We began with an antibody Fv, 220 residues in all, seated against the strands and adjoining loops of a cohesin domain-containing protein from Microbacteriaceae. Every structure and binding outcome here was computed, and none was measured.

The target sequence was: MYGVPVDIDLSFLLDRRLESVSFGQFQLQLRFDERVRLSIESVYRIDKAGSVLVYDETPAGAADVVALLSMNVTNAYRLSKDAIRIEFGDSRALEAVDDSVQYESFQIWNGDAIIVV

The starting design, numbered sequentially along each chain, was: VH: DVQLQESGPSLVKPSQTLSLTCSVTGDSITDDSWSWIRKFPGNRLEYMGYVIYSGVAFYNPSLKSRISITRDTSKNQYYLDLNSVTTEDTATYYCANYSLKYWGQGTLVTVSA VL: DIVLTQSPATLSVTPGNSVSLSCRASQSLNLNLHWYQQKSHESPRLLIKYARRRESGIPSRFRGRGRGTRFRLSINSVETEDFGMYFCQQWSFESSTFGGGTKLEIK

Predicted starting complex, target first:
Amino acid sequence: MYGVPVDIDLSFLLDRRLESVSFGQFQLQLRFDERVRLSIESVYRIDKAGSVLVYDETPAGAADVVALLSMNVTNAYRLSKDAIRIEFGDSRALEAVDDSVQYESFQIWNGDAIIVV
Amino acid sequence: DVQLQESGPSLVKPSQTLSLTCSVTGDSITDDSWSWIRKFPGNRLEYMGYVIYSGVAFYNPSLKSRISITRDTSKNQYYLDLNSVTTEDTATYYCANYSLKYWGQGTLVTVSA
Amino acid sequence: DIVLTQSPATLSVTPGNSVSLSCRASQSLNLNLHWYQQKSHESPRLLIKYARRRESGIPSRFRGRGRGTRFRLSINSVETEDFGMYFCQQWSFESSTFGGGTKLEIK
Repeated sequence: MYGVPVDIDLSFLLDRRLESVSFGQFQLQLRFDERVRLSIESVYRIDKAGSVLVYDETPAGAADVVALLSMNVTNAYRLSKDAIRIEFGDSRALEAVDDSVQYESFQIWNGDAIIVV
Repeated sequence: DVQLQESGPSLVKPSQTLSLTCSVTGDSITDDSWSWIRKFPGNRLEYMGYVIYSGVAFYNPSLKSRISITRDTSKNQYYLDLNSVTTEDTATYYCANYSLKYWGQGTLVTVSA
Repeated sequence: DIVLTQSPATLSVTPGNSVSLSCRASQSLNLNLHWYQQKSHESPRLLIKYARRRESGIPSRFRGRGRGTRFRLSINSVETEDFGMYFCQQWSFESSTFGGGTKLEIK
């Protein structure tokens, strides 16, 4: 477990539209492009204009994640040692959190490049 | 291990600026985001704000008009400035990392004429 | 504004007995609730994150439960080192809110 890389560059997400969301029993996947996606296998946070809800990898957060479909990414950055933040229009954001000591918490795909956290 | 230590004056007069320093060892401040929290007499905790490693800061709305959190990466330190203090700002001030896992020991600041 | 209401304000217990502390949120947080302990003259210590996940190094007698608006911290077989203040906490993006605390004291 290494946390979010200090030099992570998330600029490839800017202006991309969230095009699909998939829930498995143990993971959530967000696709911004055929080759650009985020897979979440631990805790994530949904920010709705400053009100934050936290979900684990179960589909309990599905309504809040689906509400982000077709929104464009307006900002994306390393929030802390353990978290990234992806901001959408309408004052909404999703934060992926590195909270697992035994397993990967999330993965980010940019074509063939993979960042595993 | 990450260690944090607050330093600054223990007594500040009303209307002045309270200025505190947090010195971080065992990690670079560019590797995380960093918070200030205070505890009032009577054991009430208040989160004051944080600065992310890019230097952008976020503040508790109740303090937004008087607070500034900044950093100096060359000294591995970050700072709290709280303007126009009153006796109601008397508290123990803590620095901590963003996730509030690592805390300093706290420093009591008394605001008194 | 999120308000966290902790009850009871004070809880007296004989070591060896078990207790349960309550935290209620003014709106649903789902799992956005964390528990801290603060003993006299010490800094707060993270016990439970995300309602149910015990922090590394925290004894298994501490357990978090709940989701949404109602949360509990259980301490099974209270030990003398457990006396002190307990706070619940939640995150908003720009800030955070703590509950008013529960004082756990020896009976």

The two chains divided the work. VH lay along target Tyr77 to Lys81, with CDR-H1 hydrogen bonding to that stretch. In VL, CDR-L1 paired with the backbone of the target strand around Val54, while Lys49, Tyr50 and Arg53 gathered around target Asp99. Each trial was built on the best design so far, the current lead, and compared with it.

The first trial was VL F93H, in CDR-L3, where the phenylalanine rested against target Arg85. Against the starting design, the variant roughly tied on predicted affinity. Histidine kept that contact, suggesting that either flat ring could lie against the arginine. Some added CDR-H2 packing on target Tyr77 and Leu79 brought no clear benefit, and phenylalanine stayed.

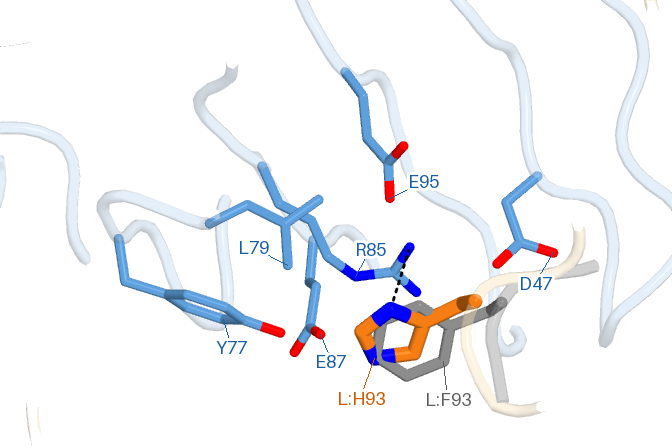
VL F93H is shown with the old side chain gray, the new one orange, and target residues, including Arg85 and Glu87, blue. The close-ups each come from a single predicted structure, whose polar contacts are dashed; the text follows the consensus of the predictions, so the two can differ.

Next came VH K101E, a charge reversal in CDR-H3, where the lysine had no lasting contact with the target. Modeling suggested that the binder gained affinity. The glutamate formed a salt bridge with target Lys81, while VH Asp27 lost its own bridge to that lysine and VL Gln27 lost a hydrogen bond to target Ser51. Offering Lys81 an opposite charge here apparently outweighed both those losses and the nearness of the negative target Asp82. This became the current lead.

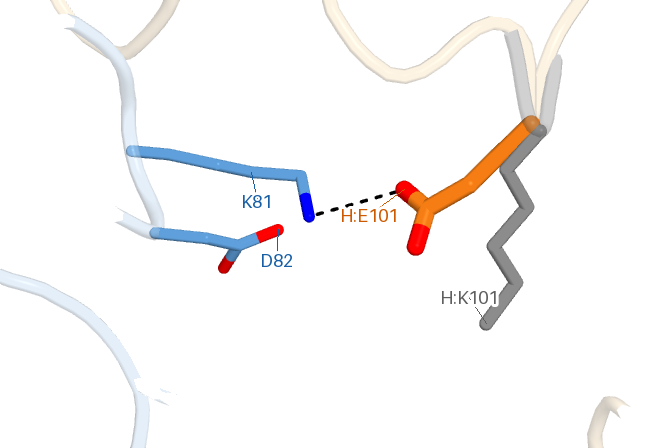
VH K101E is shown with target Lys81 and Asp82.

The third trial combined VH T30N, D31I and I52F. VH Thr30 and Asp31 made backbone hydrogen bonds to target Arg78, Asp31 also touched target Val6, and VH Ile52 leaned on target Tyr77. The predicted affinity trailed that of the current lead by a wide margin. The variant could not be placed reliably on the target, so there were no new contacts to read and no single substitution to blame. All three were dropped.

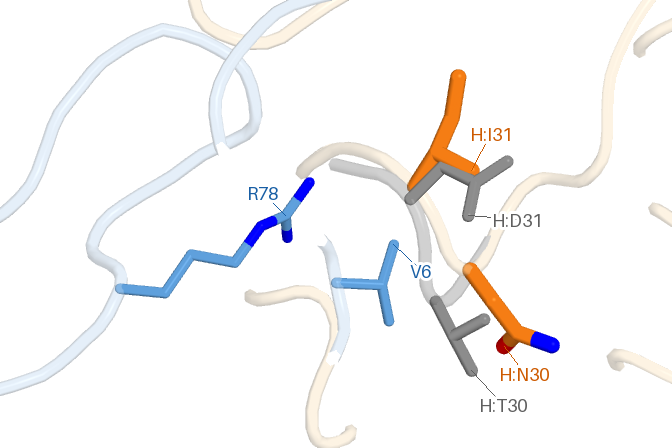
VH D31I and T30N appear beside target Val6 and Arg78.

Then we had VL N30E, in CDR-L1. The asparagine hydrogen bonded to the backbone of target Val54 and lay against target Tyr55. In the model, the substitution made the binder stickier toward the target. Glutamate gave up that hydrogen bond but packed along target Leu53 and Tyr55, and VL Leu29 recovered the backbone pairing with Val54 seen at the start. The longer side chain may have let the loop settle better along the strand. This design took over as the current lead.

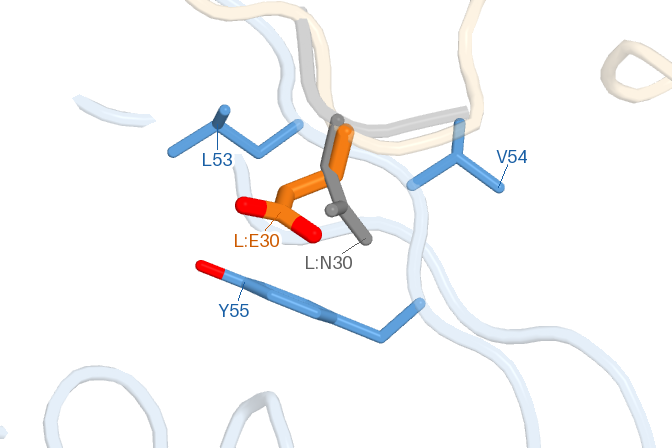
VL N30E is drawn with target Leu53, Val54 and Tyr55.

VH S33T added a methyl group to a CDR-H1 serine that hydrogen bonded to the backbone of target Leu79 and touched target Ser80. The prediction: likely a poorer binder than the current lead. Threonine kept both contacts, but the salt bridge from VH Glu101 to target Lys81 disappeared. Perhaps the branched side chain nudged the neighboring loops out of alignment. Serine was retained.

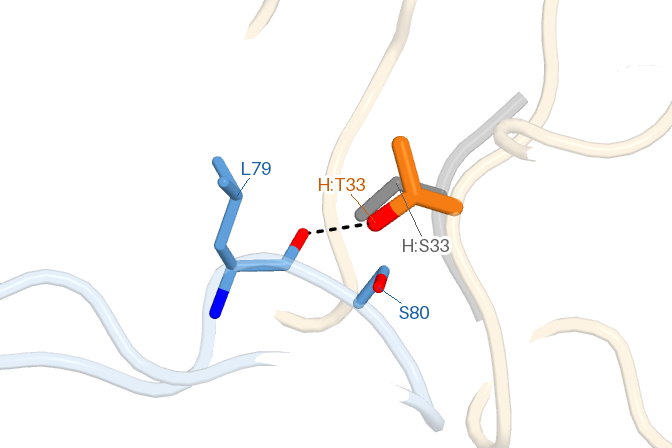
VH S33T sits beside target Leu79 and Ser80.

The sixth trial was VH Y98R, in CDR-H3, where the tyrosine covered target Leu79 and Ser80. Against the current lead, the variant lost heavily on predicted affinity and was set aside. No trustworthy arrangement of the complex emerged. A reasonable inference is that a flexible, charged arginine could not replace a broad ring against the hydrophobic leucine.

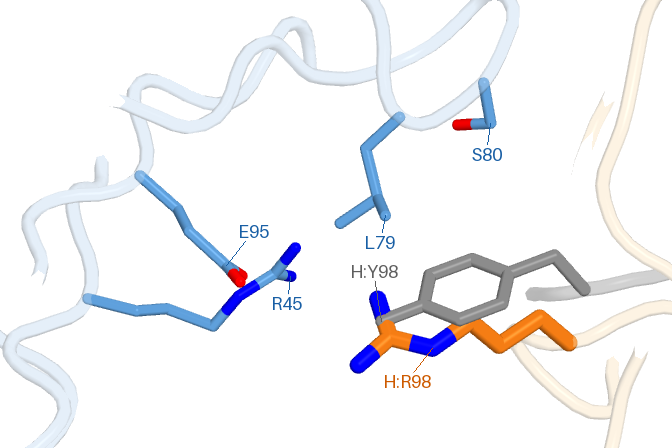
VH Y98R is shown among target Arg45, Leu79, Ser80 and Glu95.

Back in CDR-L1, VL L29I changed a residue whose backbone paired with that of target Val54. Modeling suggested that the binder lost a great deal of affinity, and its position on the target became uncertain. Isoleucine is the same size as leucine but branches closer to the backbone, which may have distorted the loop that made the pairing. Leucine stayed.

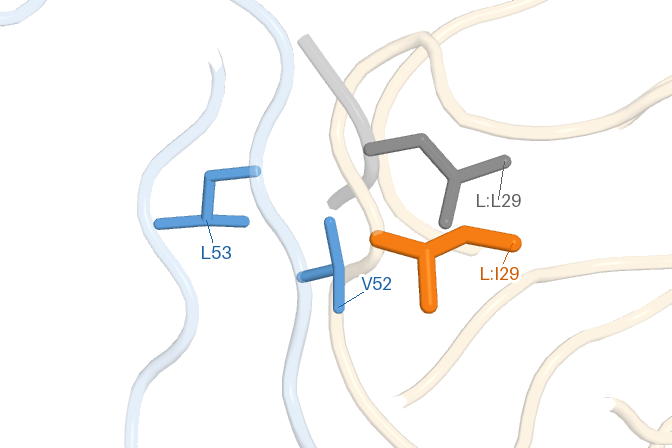
VL L29I appears with target Val52 and Leu53.

The eighth trial brought together VH D31S, VL L31V and VL R53E. VH Asp31 touched target Val6 and made a backbone hydrogen bond to target Arg78. VL Leu31 paired with target Val54 and lay across Val54 to Asp56, while VL Arg53 hydrogen bonded to target Ser42 and formed a closely packed salt bridge with target Asp99. The computed affinity fell short of the current lead's, and the set was dropped. The backbone bonds survived, but packing on target Val6 and Tyr55 was trimmed, and VL Glu53 lost the arginine's contacts and faced Asp99 with a like charge. That repulsion was a plausible cause, though not an isolated one. New links from VH Thr30 to target Arg78 and from VL Arg67 to target Glu57 did not make up the difference.

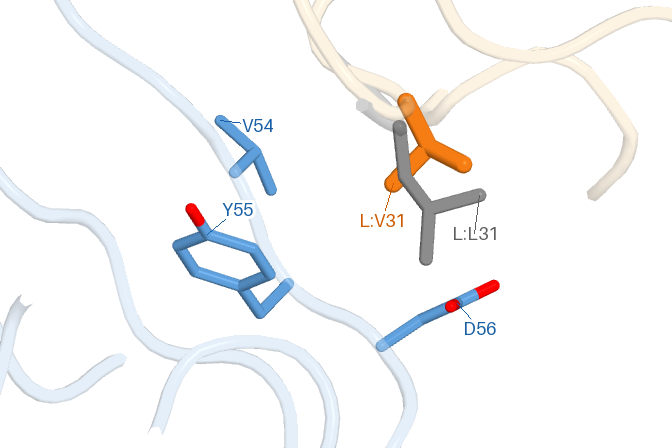
VL L31V is drawn against target Val54, Tyr55 and Asp56.

VL R52Y replaced a CDR-L2 arginine that had no persistent partner on the target. In the model, this left the binder far less sticky, with no dependable binding geometry. The contacts did not explain why, although the arginine may have supported the loop or attracted nearby acidic residues from a distance. It was kept.

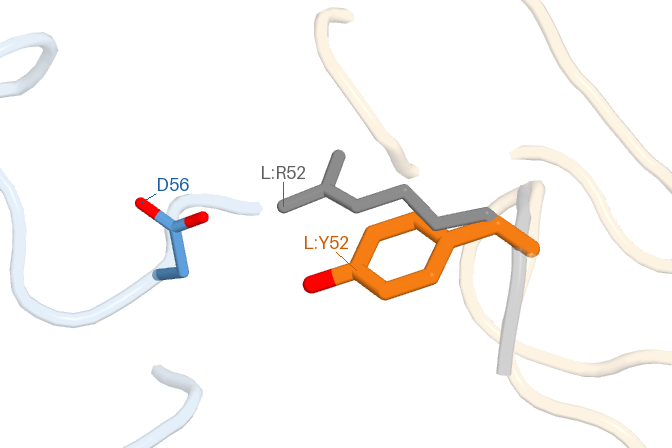
VL R52Y is shown near target Asp56.

The tenth trial combined VH V56R with VL W91Q and S95R. Of the old residues, only VL Trp91 reached the target with any regularity, just grazing Val52. The prediction: likely a better binder than the current lead. VH Arg56 brushed target Asn75 and Tyr77, VL Gln91 still grazed Val52, and VL Arg95 found no stable partner. Nearby, VL Ser92 settled on Val52 and VL Gln27 regained its hydrogen bond to target Ser51, while VL Phe93 lost a backbone pairing with target Gly50. The benefit may have come from a small reseating of the loops, but no one substitution could claim it. All three entered the current lead.

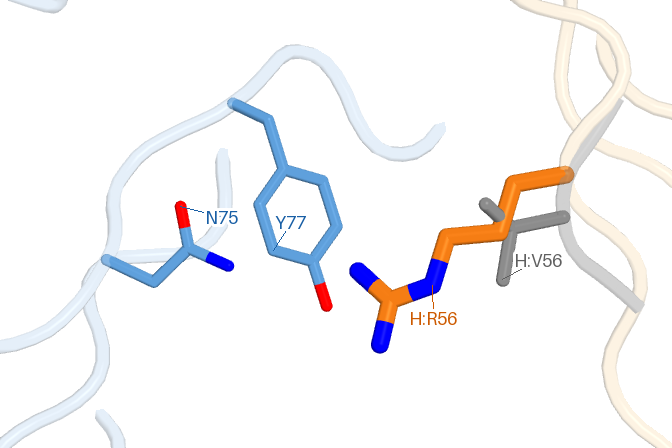
VH V56R appears beside target Asn75 and Tyr77.

VL E30F then revisited the glutamate lying along target Leu53 and Tyr55. Against the current lead, the variant lost on predicted affinity. Phenylalanine touched target Val54, Tyr55 and Ala60 but left Leu53. Of the three residues seen here, only glutamate packed on Leu53, so the placement of the side chain may have mattered more than its hydrophobicity. Glutamate stayed.

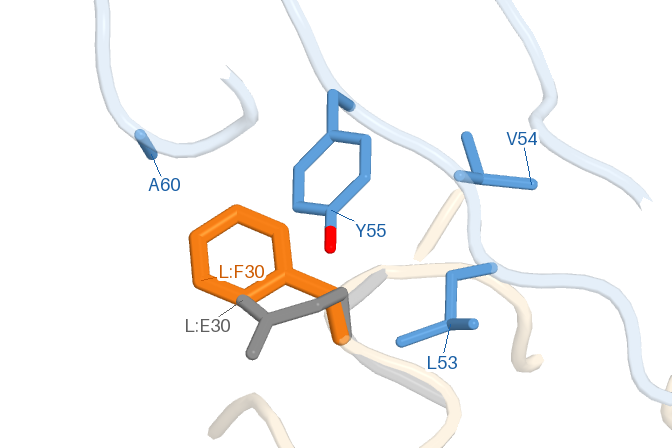
VL E30F is drawn with target Leu53, Val54, Tyr55 and Ala60.

In the twelfth trial VH D31S came alone, at the aspartate with a backbone hydrogen bond to target Arg78. Modeling suggested that the binder roughly retained its affinity, so the current lead stood. Serine made the same bond, which evidently needed no acidic side chain. This also pointed toward the VL substitutions as the likelier trouble in the eighth trial.

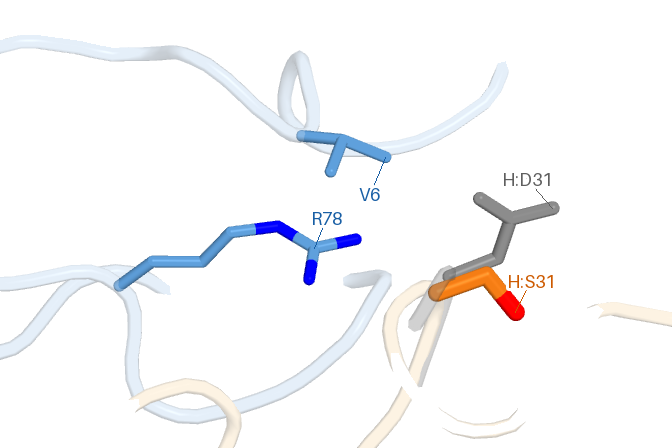
VH D31S is shown with target Val6 and Arg78.

VL N32M changed a CDR-L1 asparagine that hydrogen bonded to the backbone of target Val52 and rested on target Val54. The predicted affinity lagged far behind that of the current lead. Methionine touched target Arg45, Val52 and Val54, but the hydrogen bond was gone. So were VL Leu29's pairing with Val54, VL Tyr50's packing on target Asp99 and VL Ser92's on Val52. The short amide probably held this region in register, which a longer side chain with no hydrogen bond donor could not do. Asparagine was retained.

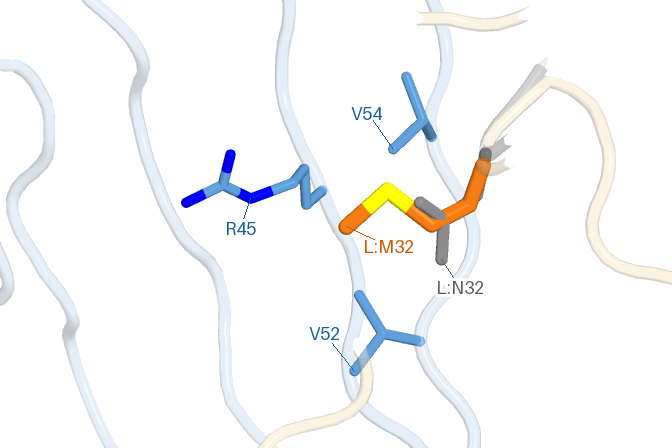
VL N32M sits among target Arg45, Val52 and Val54.

Next was VL Q91F, in CDR-L3, where the glutamine only skimmed target Val52. In the model, the binder became much less sticky, and the substitution was discarded. Phenylalanine pressed against target Arg45. Size alone was an unlikely explanation, since earlier leads had carried tryptophan here. This particular ring may have sat awkwardly against the arginine, but the contacts did not settle the matter.

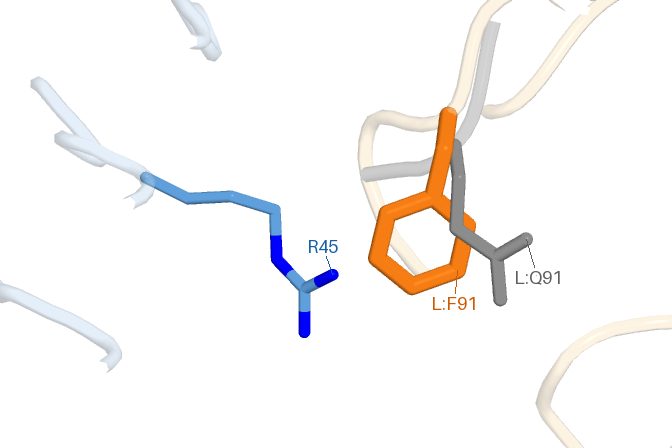
VL Q91F appears next to target Arg45.

The fifteenth trial grouped VH R56K, F58H and S99A. All three old residues made only glancing contact: the arginine with target Asn75 and Tyr77, the phenylalanine with target Tyr77, and the serine with target Asp82. The prediction: likely on par with the current lead, which stayed in place. Histidine still brushed Tyr77, while lysine and alanine made no regular contact, suggesting that these light touches contributed little.

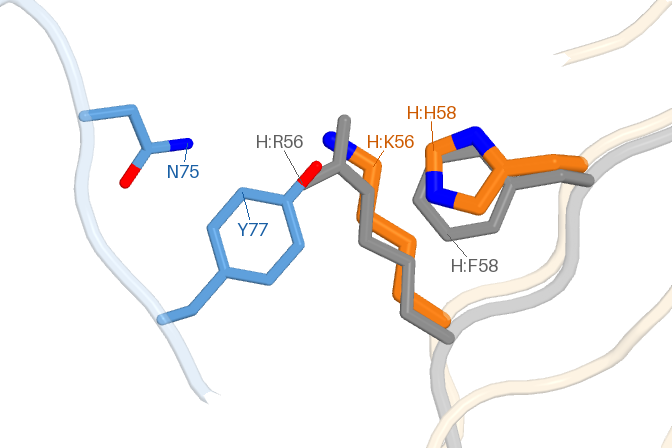
VH R56K and F58H are shown with target Asn75 and Tyr77.

VL Q27T shortened the CDR-L1 glutamine that hydrogen bonded to target Ser51. Against the current lead, the variant about tied on predicted affinity and was not adopted. Threonine no longer engaged the target. The lost bond was probably worth little, as often happens when water can satisfy the same groups.

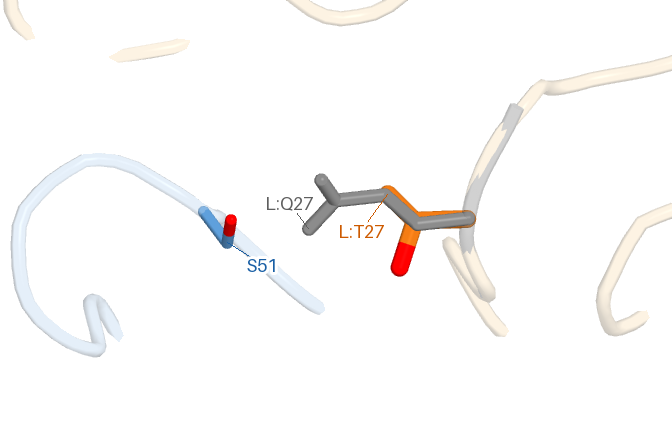
VL Q27T is drawn near target Ser51.

VH Y53F removed the hydroxyl from a CDR-H2 tyrosine lying against target Arg78. Modeling suggested that the binder kept about the same affinity. Phenylalanine touched the arginine more lightly, so neither the hydroxyl nor the closer packing seemed essential. The current lead was unchanged.

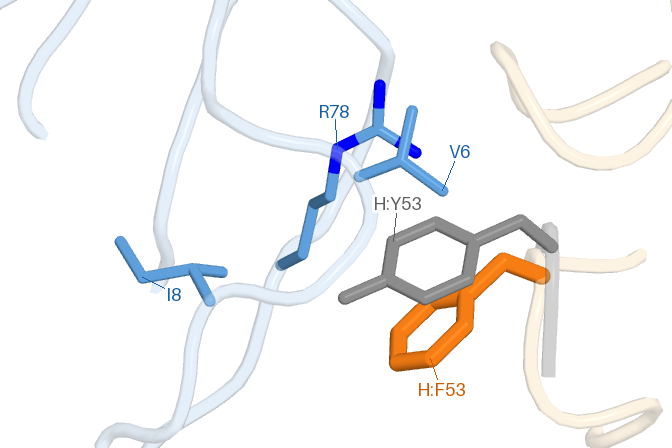
VH Y53F appears with target Val6, Ile8 and Arg78.

VH S99G took the side chain off a CDR-H3 serine that just reached target Asp82. The computed affinity roughly equaled that of the current lead, and serine stayed. Glycine had no lasting target contact, like alanine before it, which suggested that little depended on this hydroxyl.

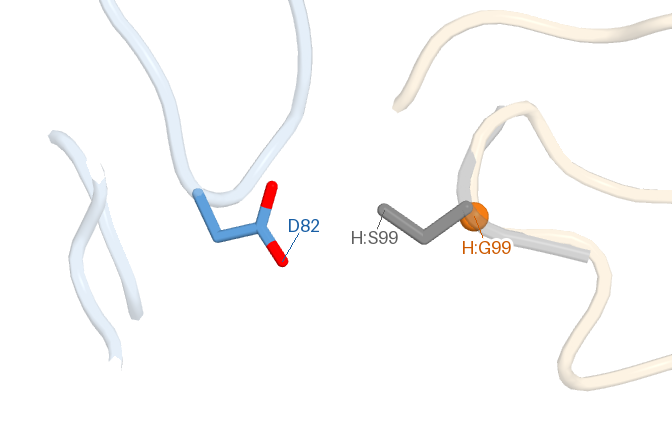
VH S99G is shown beside target Asp82.

The best design overall was therefore the one from the tenth trial, carrying VH V56R and K101E with VL N30E, W91Q and S95R. It was predicted to bind far better than the starting design, and its interface was modeled with confidence.

Its sequence was: VH: DVQLQESGPSLVKPSQTLSLTCSVTGDSITDDSWSWIRKFPGNRLEYMGYVIYSGRAFYNPSLKSRISITRDTSKNQYYLDLNSVTTEDTATYYCANYSLEYWGQGTLVTVSA VL: DIVLTQSPATLSVTPGNSVSLSCRASQSLELNLHWYQQKSHESPRLLIKYARRRESGIPSRFRGRGRGTRFRLSINSVETEDFGMYFCQQQSFERSTFGGGTKLEIK

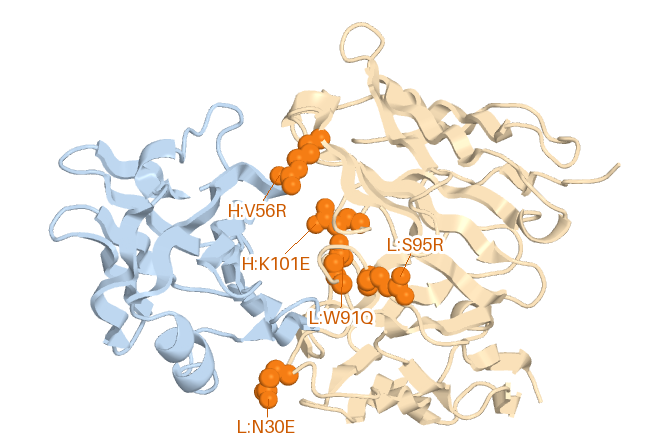
The whole final complex is shown with the target pale blue, the binder pale orange, and the side chains that differ from the start as orange spheres.

So what did this target want from a binder? Along its strand from Val52 to Asp56, the predictions favored a CDR-L1 that kept its backbone pairing, with VL Leu29 and Leu31 in place, glutamate at VL 30 and a hydrogen bonding asparagine at VL 32. Around target Tyr77 to Lys81, they favored a small serine at VH 33, the tyrosine ring at VH 98 and a negative charge at VH 101. At target Asp99, they appeared to favor positive partners, VL Lys49 and Arg53, alongside the ring of VL Tyr50. They also preferred VH Arg56, VL Gln91 and VL Arg95 as a set.

The predictions left room for modest changes at VH 31, 53, 56, 58 and 99 and at VL 27 and 93. They argued against branching near the backbone at VL 29 or VH 33, phenylalanine at VL 30 or 91, arginine at VH 98, tyrosine in place of VL Arg52, and probably an acid facing target Asp99. And along the paired strand, they favored keeping VL Asn32's hydrogen bond to the target backbone over trading it for hydrophobic bulk.